# Substitutions in a nanobody against Pyrococcus abyssi methylated-DNA--protein-cysteine methyltransferase

The target is methylated-DNA--protein-cysteine methyltransferase from Pyrococcus abyssi.

Target sequence: MLSCESFKIKGREIIICVIWEEGIQGIVYSLDGREFLEKQLSRLISMLNKRGVSLSLKERHSKYPELVFNVLTGKISNEEGFEELSLEGLTDFEIRVYSWLVKNVKRGEVITYGKVAKELKTSALAIGGAMKRNPYPIVVPCHRVVGKKDPWLYTPKPEYKKFLLEVEGWTS

Starting nanobody, numbered sequentially rather than by an antibody scheme: EVQLVESGGGLVQPGGSLRLSCAASGRGFSVYDLAWYRQAPGKGRELVAGITFNGGTNYADSVKGRFTISRDNAKNTLYLQMNSLRPEDTAVYYCAARTRIYPGNRALPEEEMDYWGQGTLVTVSS

The predicted pose of the binder on its target:
């Protein structure tokens, strides 16, 4: 099922869409209106399709857009949001990385790619790939993983990452 | 909810051409798998052509080389260009959409279609 809802935060409109069945299969959001949201949704669907995930895109109202928004605002924890994820199509490595981030990098904090890589005994490149492939933005806090000298390193859309960090009270 | 409305049907001579259109209302057109079905008088409904959300196509053997399916996601419109029409192409033509995305599956069976148009009549006769 597909559920979408608009919210207001920091004087801006955010549109959150969630694909779900038993749990959350994927999340997209837009600060730049409906057209950009649909572009993000197409990218998510293509990625999940390549991972062998069967999706229902039938529109239905659900709790999930508000749940994601409540994680964004800190009303519920990333760990609480993580419990709602299906984790379908993820590798064991991705599950370990995302679980570790949710547990160990709190709202308002950041961590470097290298530090995560050290903690998980892997490469910074592998961590960067896992952040890029994250189907659960906001809930899995990939925005909290930053470059050591450049917080926006490997960030295709830095203004979105900056926005999420500013909502959490972090400044560079 | 999606609504599908077909147009472009009519009477045409054998060897002629028609272009069918299907206008979709609602959200998500660009991510649906879409199909044209047809039902001749006294027959079951059959797949004519399908197009997946990422552009993969399939055609019934009876229409290959004569019909072309296409989609315009900016206009929320599905098309069927029908060339070299034959009397056996006479049918009501239906637009259909499937909202479930299956990895690698281009088969678009009738039972998996979630939304249907009301149909447009194509008559091929002299």
């Amino acid at each position: 099922m597909l559920s979408c809802e608009s919210f207001k935060i920091k004087g801006r409109e955010i549109i959150i869409c969630v694909i779900w069945e038993e749990g959350i299969q994927g999340i997209v959001y837009s600060l730049d209106g409906r057209e950009f949201l649909e572009k993000q949704l197409s990218r998510l669907i293509s990625m999940l399709n390549k991972r062998g995930v069967s999706l229902s895109l039938k529109e239905r109202h659900s709790k999930y857009p508000e749940l994601v928004f409540n994680v964004l605002t800190g009303k519920i924890s990333n760990e609480e949001g993580f419990e709602e994820l299906s984790l379908e199509g993820l590798t064991d490595f991705e599950i370990r990385v995302y679980s570790w981030l949710v547990k160990n990098v709190k709202r308002g904090e950041v961590i470097t790619y290298g530090k995560v890589a050290k903690e998980l005994k892997t490469s910074a490149l592998a961590i960067g790939g896992a952040m890029k492939r994250n189907p659960y933005p906001i809930v899995v806090p990939c925005h909290r993983v930053v470059g050591k000298k450049d917080p926006w390193l490997y960030t295709p859309k830095p203004e979105y990452k900056k926005f999420l960090l500013e909502v959490e009270g972090w400044t560079s | 909810e999606v609504q599908l409305v077909e147009s472009g049907g009519g009477l045409v001579q054998p060897g002629g051409s028609l272009r069918l259109s299907c206008a979709a209302s609602g959200r998500g057109f660009s991510v649906y798998d879409l199909a044209w079905y047809r039902q001749a008088p006294g027959k079951g409904r059959e797949l004519v052509a399908g197009i997946t959300f990422n552009g993969g196509t399939n055609y019934a053997d009876s229409v290959k080389g004569r019909f072309t399916i296409s989609r315009d996601n900016a206009k929320n419109t599905l098309y069927l260009q029908m060339n070299s029409l034959r009397p056996e192409d006479t049918a009501v033509y239906y637009c259909a959409a499937r909202t479930r995305i299956y990895p690698g599956n281009r088969a678009l069976p009738e039972e998996e279609m979630d939304y249907w148009g009301q149909g447009t009549l194509v008559t091929v006769s002299s």

Every structure and every effect on binding here is a computational prediction, not a measurement.

1. The first round is p.Tyr32Leu + p.Met113Phe. The binder's Tyr32, in CDR1, only grazes target Leu57, and Met113, in CDR3, has no lasting contact. The prediction flags a possible affinity loss, so the starting design remains the reference. The variant cannot be placed reliably on the target, leaving no contacts to show which substitution is responsible.

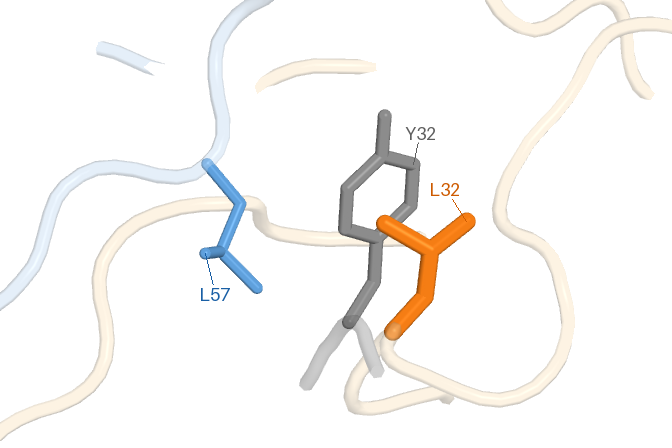
The p.Tyr32Leu site beside target Leu57, with the old side chain in gray, the new one in orange and target residues in blue. These views use one predicted model apiece and draw its polar contacts as dashes; a bond that most other predictions lack is treated as absent in the text.

2. Next comes p.Ser30Leu + p.Phe53Met. Ser30 in CDR1 has no regular partner, while Phe53 in CDR2 rests on Ile45 of a target helix. Introduce the pair and what you get is a predicted decline in binding. No dependable binding mode emerges. Flexible methionine may cover Ile45 less well than a flat aromatic ring, though Leu30 could also be at fault.

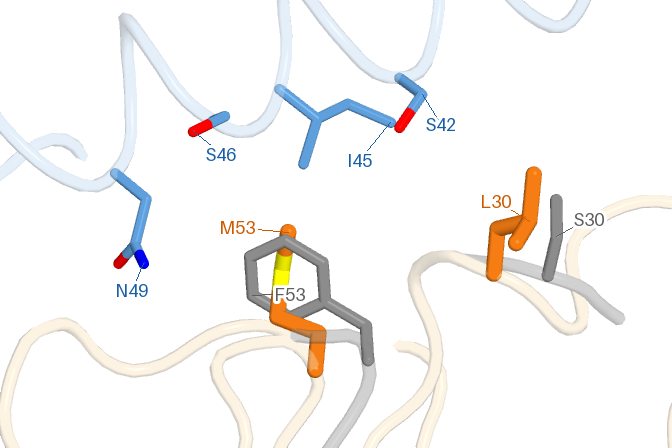
The p.Ser30Leu + p.Phe53Met sites with target Ser42, Ile45, Ser46 and Asn49.

3. With p.Arg100Ser + p.Ile101Trp, two CDR3 neighbors change. Arg100 forms a salt bridge with target Glu21, hydrogen-bonds to Ser54 and lies against Leu55 and Ser56. Ile101 shares a backbone hydrogen bond with target Leu55 and touches Leu57. The computed verdict is sharply reduced binding. The binder's placement becomes uncertain, plausibly because serine cannot supply the salt bridge and tryptophan is too bulky for isoleucine's space.

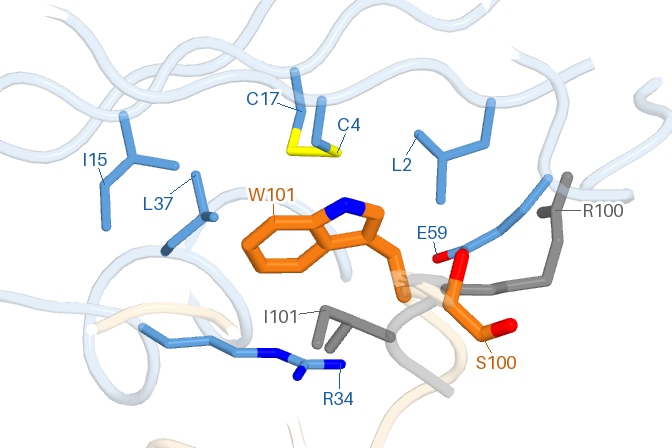
The p.Arg100Ser + p.Ile101Trp sites, with the reference overlaid on the new pose, near target Leu2, Ile15, Arg34 and Glu59.

4. In p.Val31Tyr + p.Thr99Val, the outgoing CDR1 valine touches target Ile45 and Leu57. Thr99 in CDR3 bonds backbone to backbone with target Leu57 and leans on Lys58. In summary, the pair is a large predicted setback. There is no trustworthy pose to inspect, but tyrosine may crowd the hydrophobic patch, or threonine's hydroxyl may help shape CDR3.

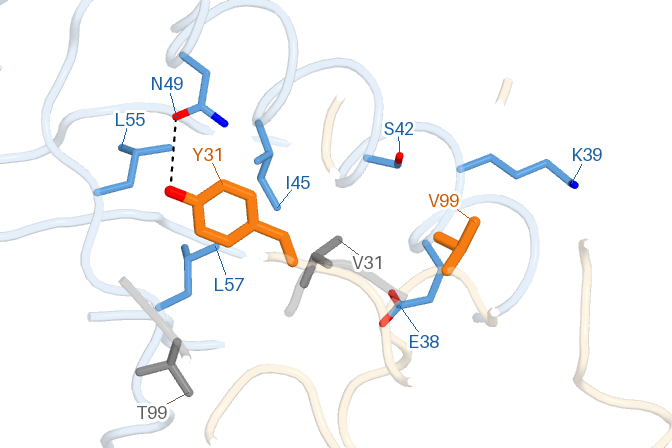
The p.Val31Tyr + p.Thr99Val sites with target residues including Ser42, Ile45, Leu55 and Leu57.

5. The pair p.Val31Trp + p.Pro103Val replaces the same valine along with CDR3's Pro103, which lies against the target loop at Gly52, Val53 and Ser54. It is predicted to be strongly unfavorable for binding. The model finds no convincing arrangement. A second large ring at position 31 suggests a size limit there, although losing proline's rigidity could equally explain the result.

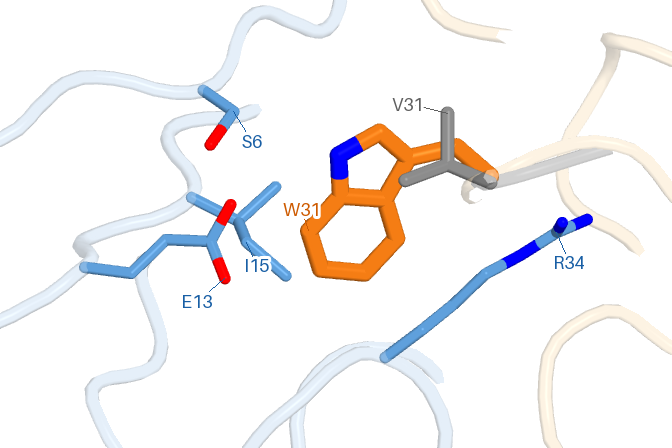
The p.Val31Trp site, with the reference overlaid on the new pose, near target Ser6, Glu13, Ile15 and Arg34.

6. Both halves of p.Gly28Ile + p.Tyr32Leu fall in CDR1, where Gly28 has no stable contact and Tyr32 just brushes target Leu57. When they are applied, predicted binding strengthens, and this becomes the reference. Ile28 now packs against target Leu57, Leu32 has no consistent partner, and binder Val31 picks up target Ser42. Extra hydrophobic cover for Leu57 is the likely benefit. Since Leu32 also appears in round 1, the outcome evidently depends on what accompanies it.

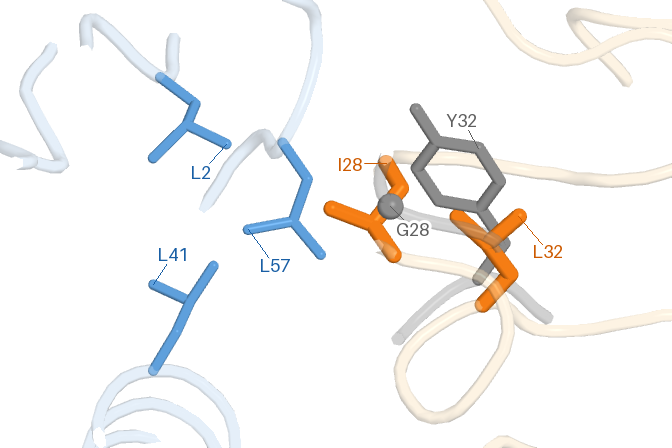
The p.Gly28Ile + p.Tyr32Leu sites with target Leu2, Leu41 and Leu57.

7. On that background comes p.Val31Leu + p.Pro103Thr. Val31 touches target Ser42, Ile45 and Leu57, and Pro103 covers target Gly52 through Ser54. The computed flag is a possible affinity loss, so the pair is dropped. Leu31 keeps valine's partners and adds target Leu41. Thr103 meets target Asn49 and Gly52 but leaves Val53 and Ser54. Nearby, binder Ile101 gains a backbone hydrogen bond to target Ser54, while Arg100 loses target Ser56. The altered fit along this loop makes proline's removal the likelier cost.

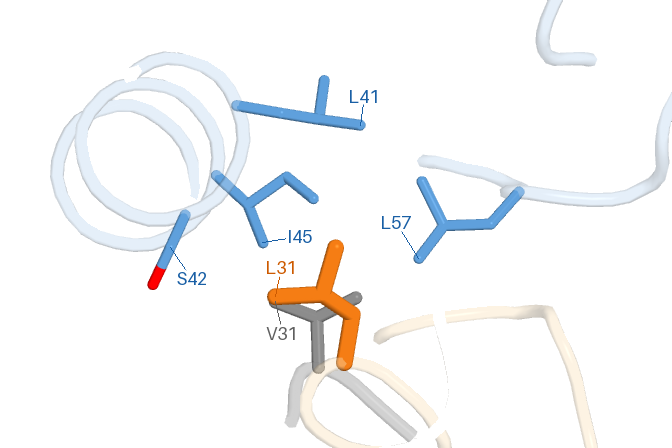
The p.Val31Leu site with target Leu41, Ser42, Ile45 and Leu57.

8. The substitutions p.Thr99Leu + p.Pro103Gln both sit in CDR3. Thr99 has its backbone bond to target Leu57 and contacts Leu57 and Lys58, while Pro103 rests on target Gly52 through Ser54. Introduce both and you get a steep decline in predicted binding. No reliable pose remains. Threonine favors an extended backbone and proline restricts it, so replacing them may disturb the shape that pairs with the target loop.

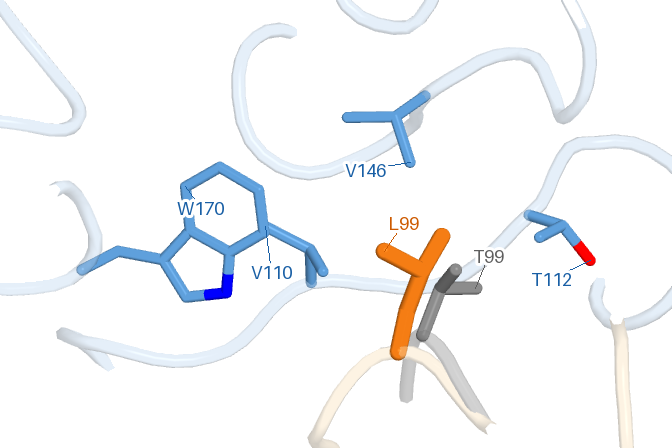
The p.Thr99Leu site, with the reference overlaid on the new pose, near target Val110, Thr112, Val146 and Trp170.

9. Now take p.Val31Leu + p.Thr52Phe. Val31 sits against target Ser42, Ile45 and Leu57, whereas Thr52 in CDR2 has no persistent contact. The verdict is improved predicted binding, and both substitutions enter the reference. Leu31 lies along the target helix at Leu41, Ser42 and Ile45, and binder Leu32 takes over its contact with target Leu57. Leucine's longer reach probably suits this surface. Phe52 has no steady partner either, but it could act indirectly, so the credit cannot be divided.

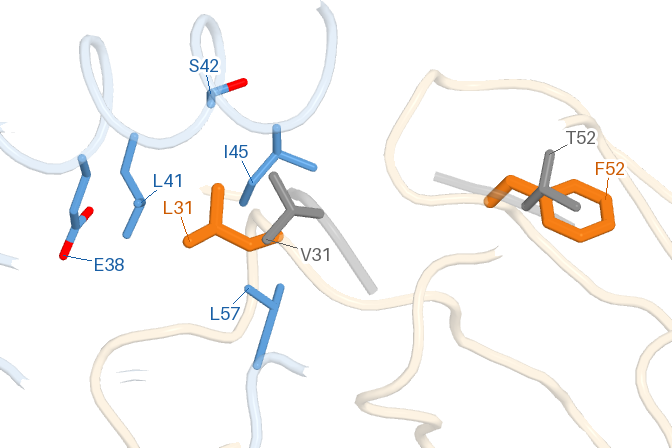
The p.Val31Leu + p.Thr52Phe sites with target Glu38, Leu41, Ser42, Ile45 and Leu57.

10. In p.Asn54Asp + p.Glu112Asp, neither binder Asn54 (CDR2) nor Glu112 (CDR3) consistently touches the target. The summary for this pair is a slight predicted improvement, and it is carried forward. Neither aspartate gains a lasting contact, and a salt bridge that the previous reference makes between binder Arg27 and target Glu59 disappears. The contacts do not explain the gain.

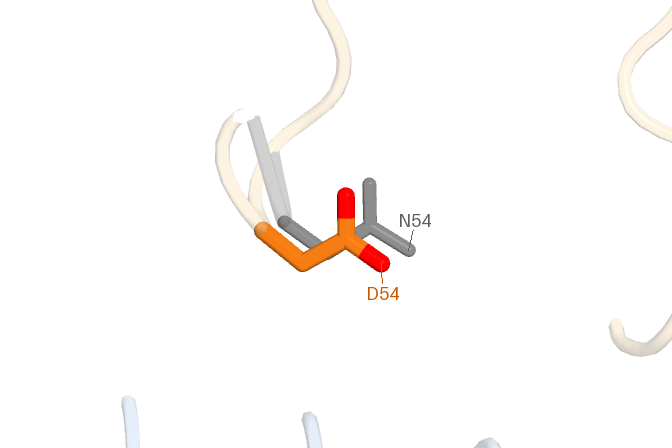
The p.Asn54Asp site, with no target residue near enough to draw.

11. With p.Thr99Arg + p.Pro103Leu, the residues replaced are again the threonine alongside target Leu57 and Lys58 and the proline on target Gly52 through Ser54. The combination is computed to be highly unfavorable for binding. The binder has no well-defined position. CDR3 may lose its shape, and Arg99 could also be repelled by target Lys58.

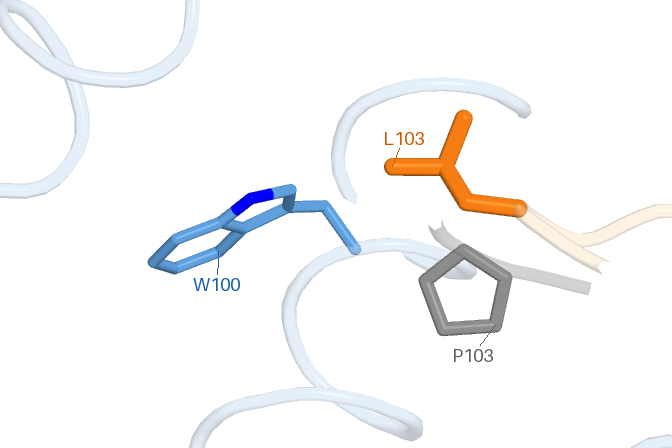
The p.Pro103Leu site, with the reference overlaid on the new pose, near target Trp100.

12. The pair p.Leu31Ile + p.Phe52Ser swaps the leucine on target Leu41, Ser42 and Ile45, and the phenylalanine that has no regular target partner. When it is applied, binding is expected to weaken greatly, so the reference stands. Ile31 keeps all three contacts and adds target Leu57. Binder Arg27 and Arg100 regain target Glu59 and Ser56, respectively. However, Leu32 loses target Leu57, Phe53 loses target Asn49, and Ile101 loses target Ile45. Perhaps Phe52 supports the binding loops, or isoleucine's branching near the backbone displaces its neighbors. These mixed changes hardly account for so large a drop.

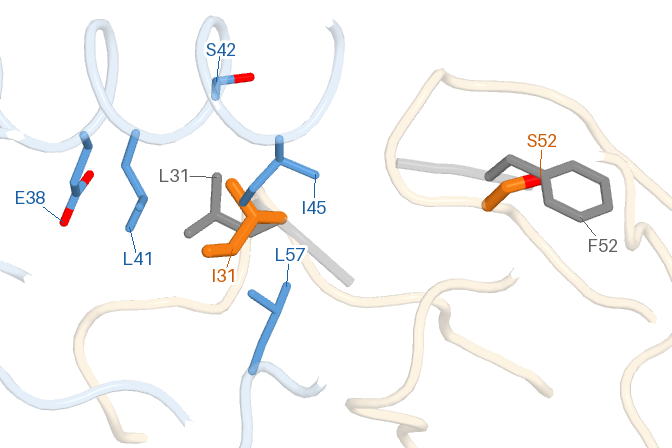
The p.Leu31Ile + p.Phe52Ser sites with target Glu38, Leu41, Ser42, Ile45 and Leu57.

13. Next is p.Leu31Lys + p.Asp114Glu. Leu31 lies on the target helix, and Asp114 in CDR3 forms a salt bridge with target Lys58. The prediction flags a possible large affinity loss. The binder adopts a different pose, in which Lys31 hydrogen-bonds to the backbone of target Glu83 and touches Leu87, while Glu114 has no stable partner. A charge probably sits poorly against target Leu41 and Ile45, and the longer acid may fit Lys58 less well.

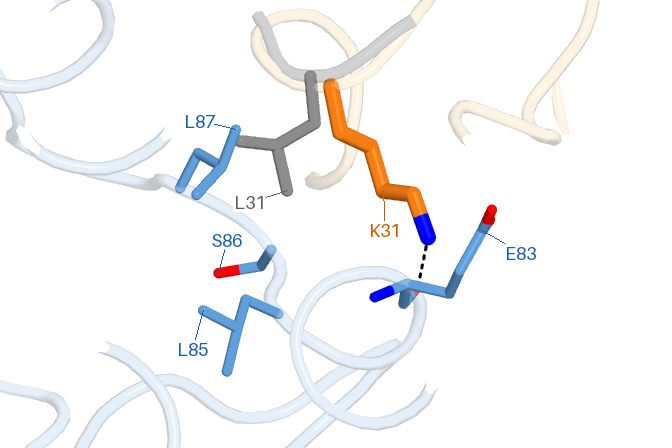
The p.Leu31Lys site, with the reference overlaid on the new pose, near target Glu83, Leu85, Ser86 and Leu87.

14. In p.Arg100Leu + p.Ile101Val, the outgoing arginine pairs with target Glu21, hydrogen-bonds to Ser54 and touches Leu55. Ile101 nestles among target Ile45, Asn49, Leu55 and Leu57. Introduce the two and you get a major decline in modelled binding. Leu100 touches only target Ser56, and Val101 keeps the backbone bond to target Leu55 but no longer reaches Leu57. Binder Leu32 and Phe53 lose target Leu57 and Asn49, respectively, although Asp114 adds packing against target Lys58. Lost polar bonds and thinner hydrophobic packing probably both contribute.

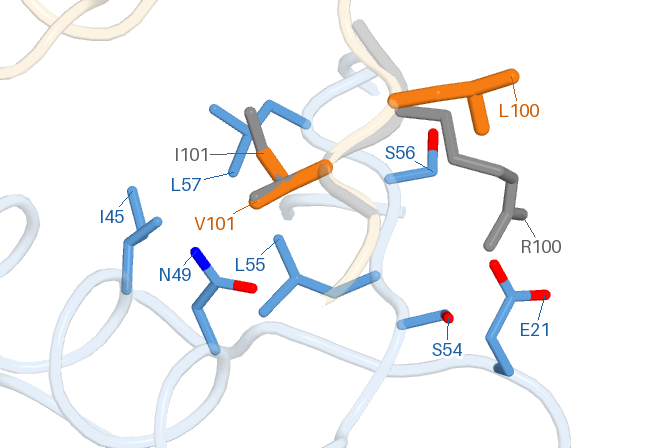
The p.Arg100Leu + p.Ile101Val sites with target Glu21, Ile45, Asn49 and Ser54 through Leu57.

The best design overall is the reference from round 10, carrying p.Gly28Ile + p.Val31Leu + p.Tyr32Leu + p.Thr52Phe + p.Asn54Asp + p.Glu112Asp. Its predicted binding is far better than the starting design's, with moderate confidence in the modelled interface.

Final sequence: EVQLVESGGGLVQPGGSLRLSCAASGRIFSLLDLAWYRQAPGKGRELVAGIFFDGGTNYADSVKGRFTISRDNAKNTLYLQMNSLRPEDTAVYYCAARTRIYPGNRALPEEDMDYWGQGTLVTVSS

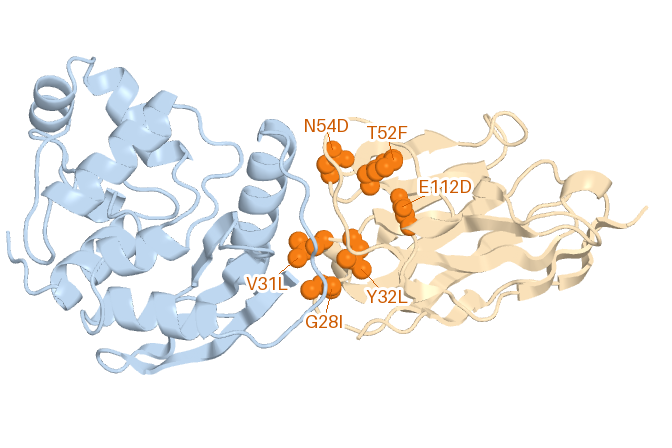
The whole final complex, with the target in pale blue, the binder in pale orange and side chains that differ from the start as orange spheres.

The predictions favor a binder whose CDR3 runs along the target loop from Gly52 to Lys58. Binder Thr99 and Ile101 supply backbone hydrogen bonds, with the isoleucine side chain reaching both loop and helix. Arg100 offers a long, positive side chain to target Glu21, Pro103 a rigid ring to the loop, and Asp114 a short acid to target Lys58. Every round that alters one of these fares worse, though none tests a substitution alone.

Around that core, the predictions favor medium-sized aliphatic side chains in CDR1: Ile28 and Leu32 on target Leu57, and Leu31 on target Leu41, Ser42 and Ile45. They also favor keeping aromatic Phe53 against the helix, with Phe52 beside it as possible indirect support. What they suggest avoiding is a large ring or a positive charge at binder position 31, shorter side chains at 100 and 101 together, and any of the tested replacements for Thr99 or Pro103.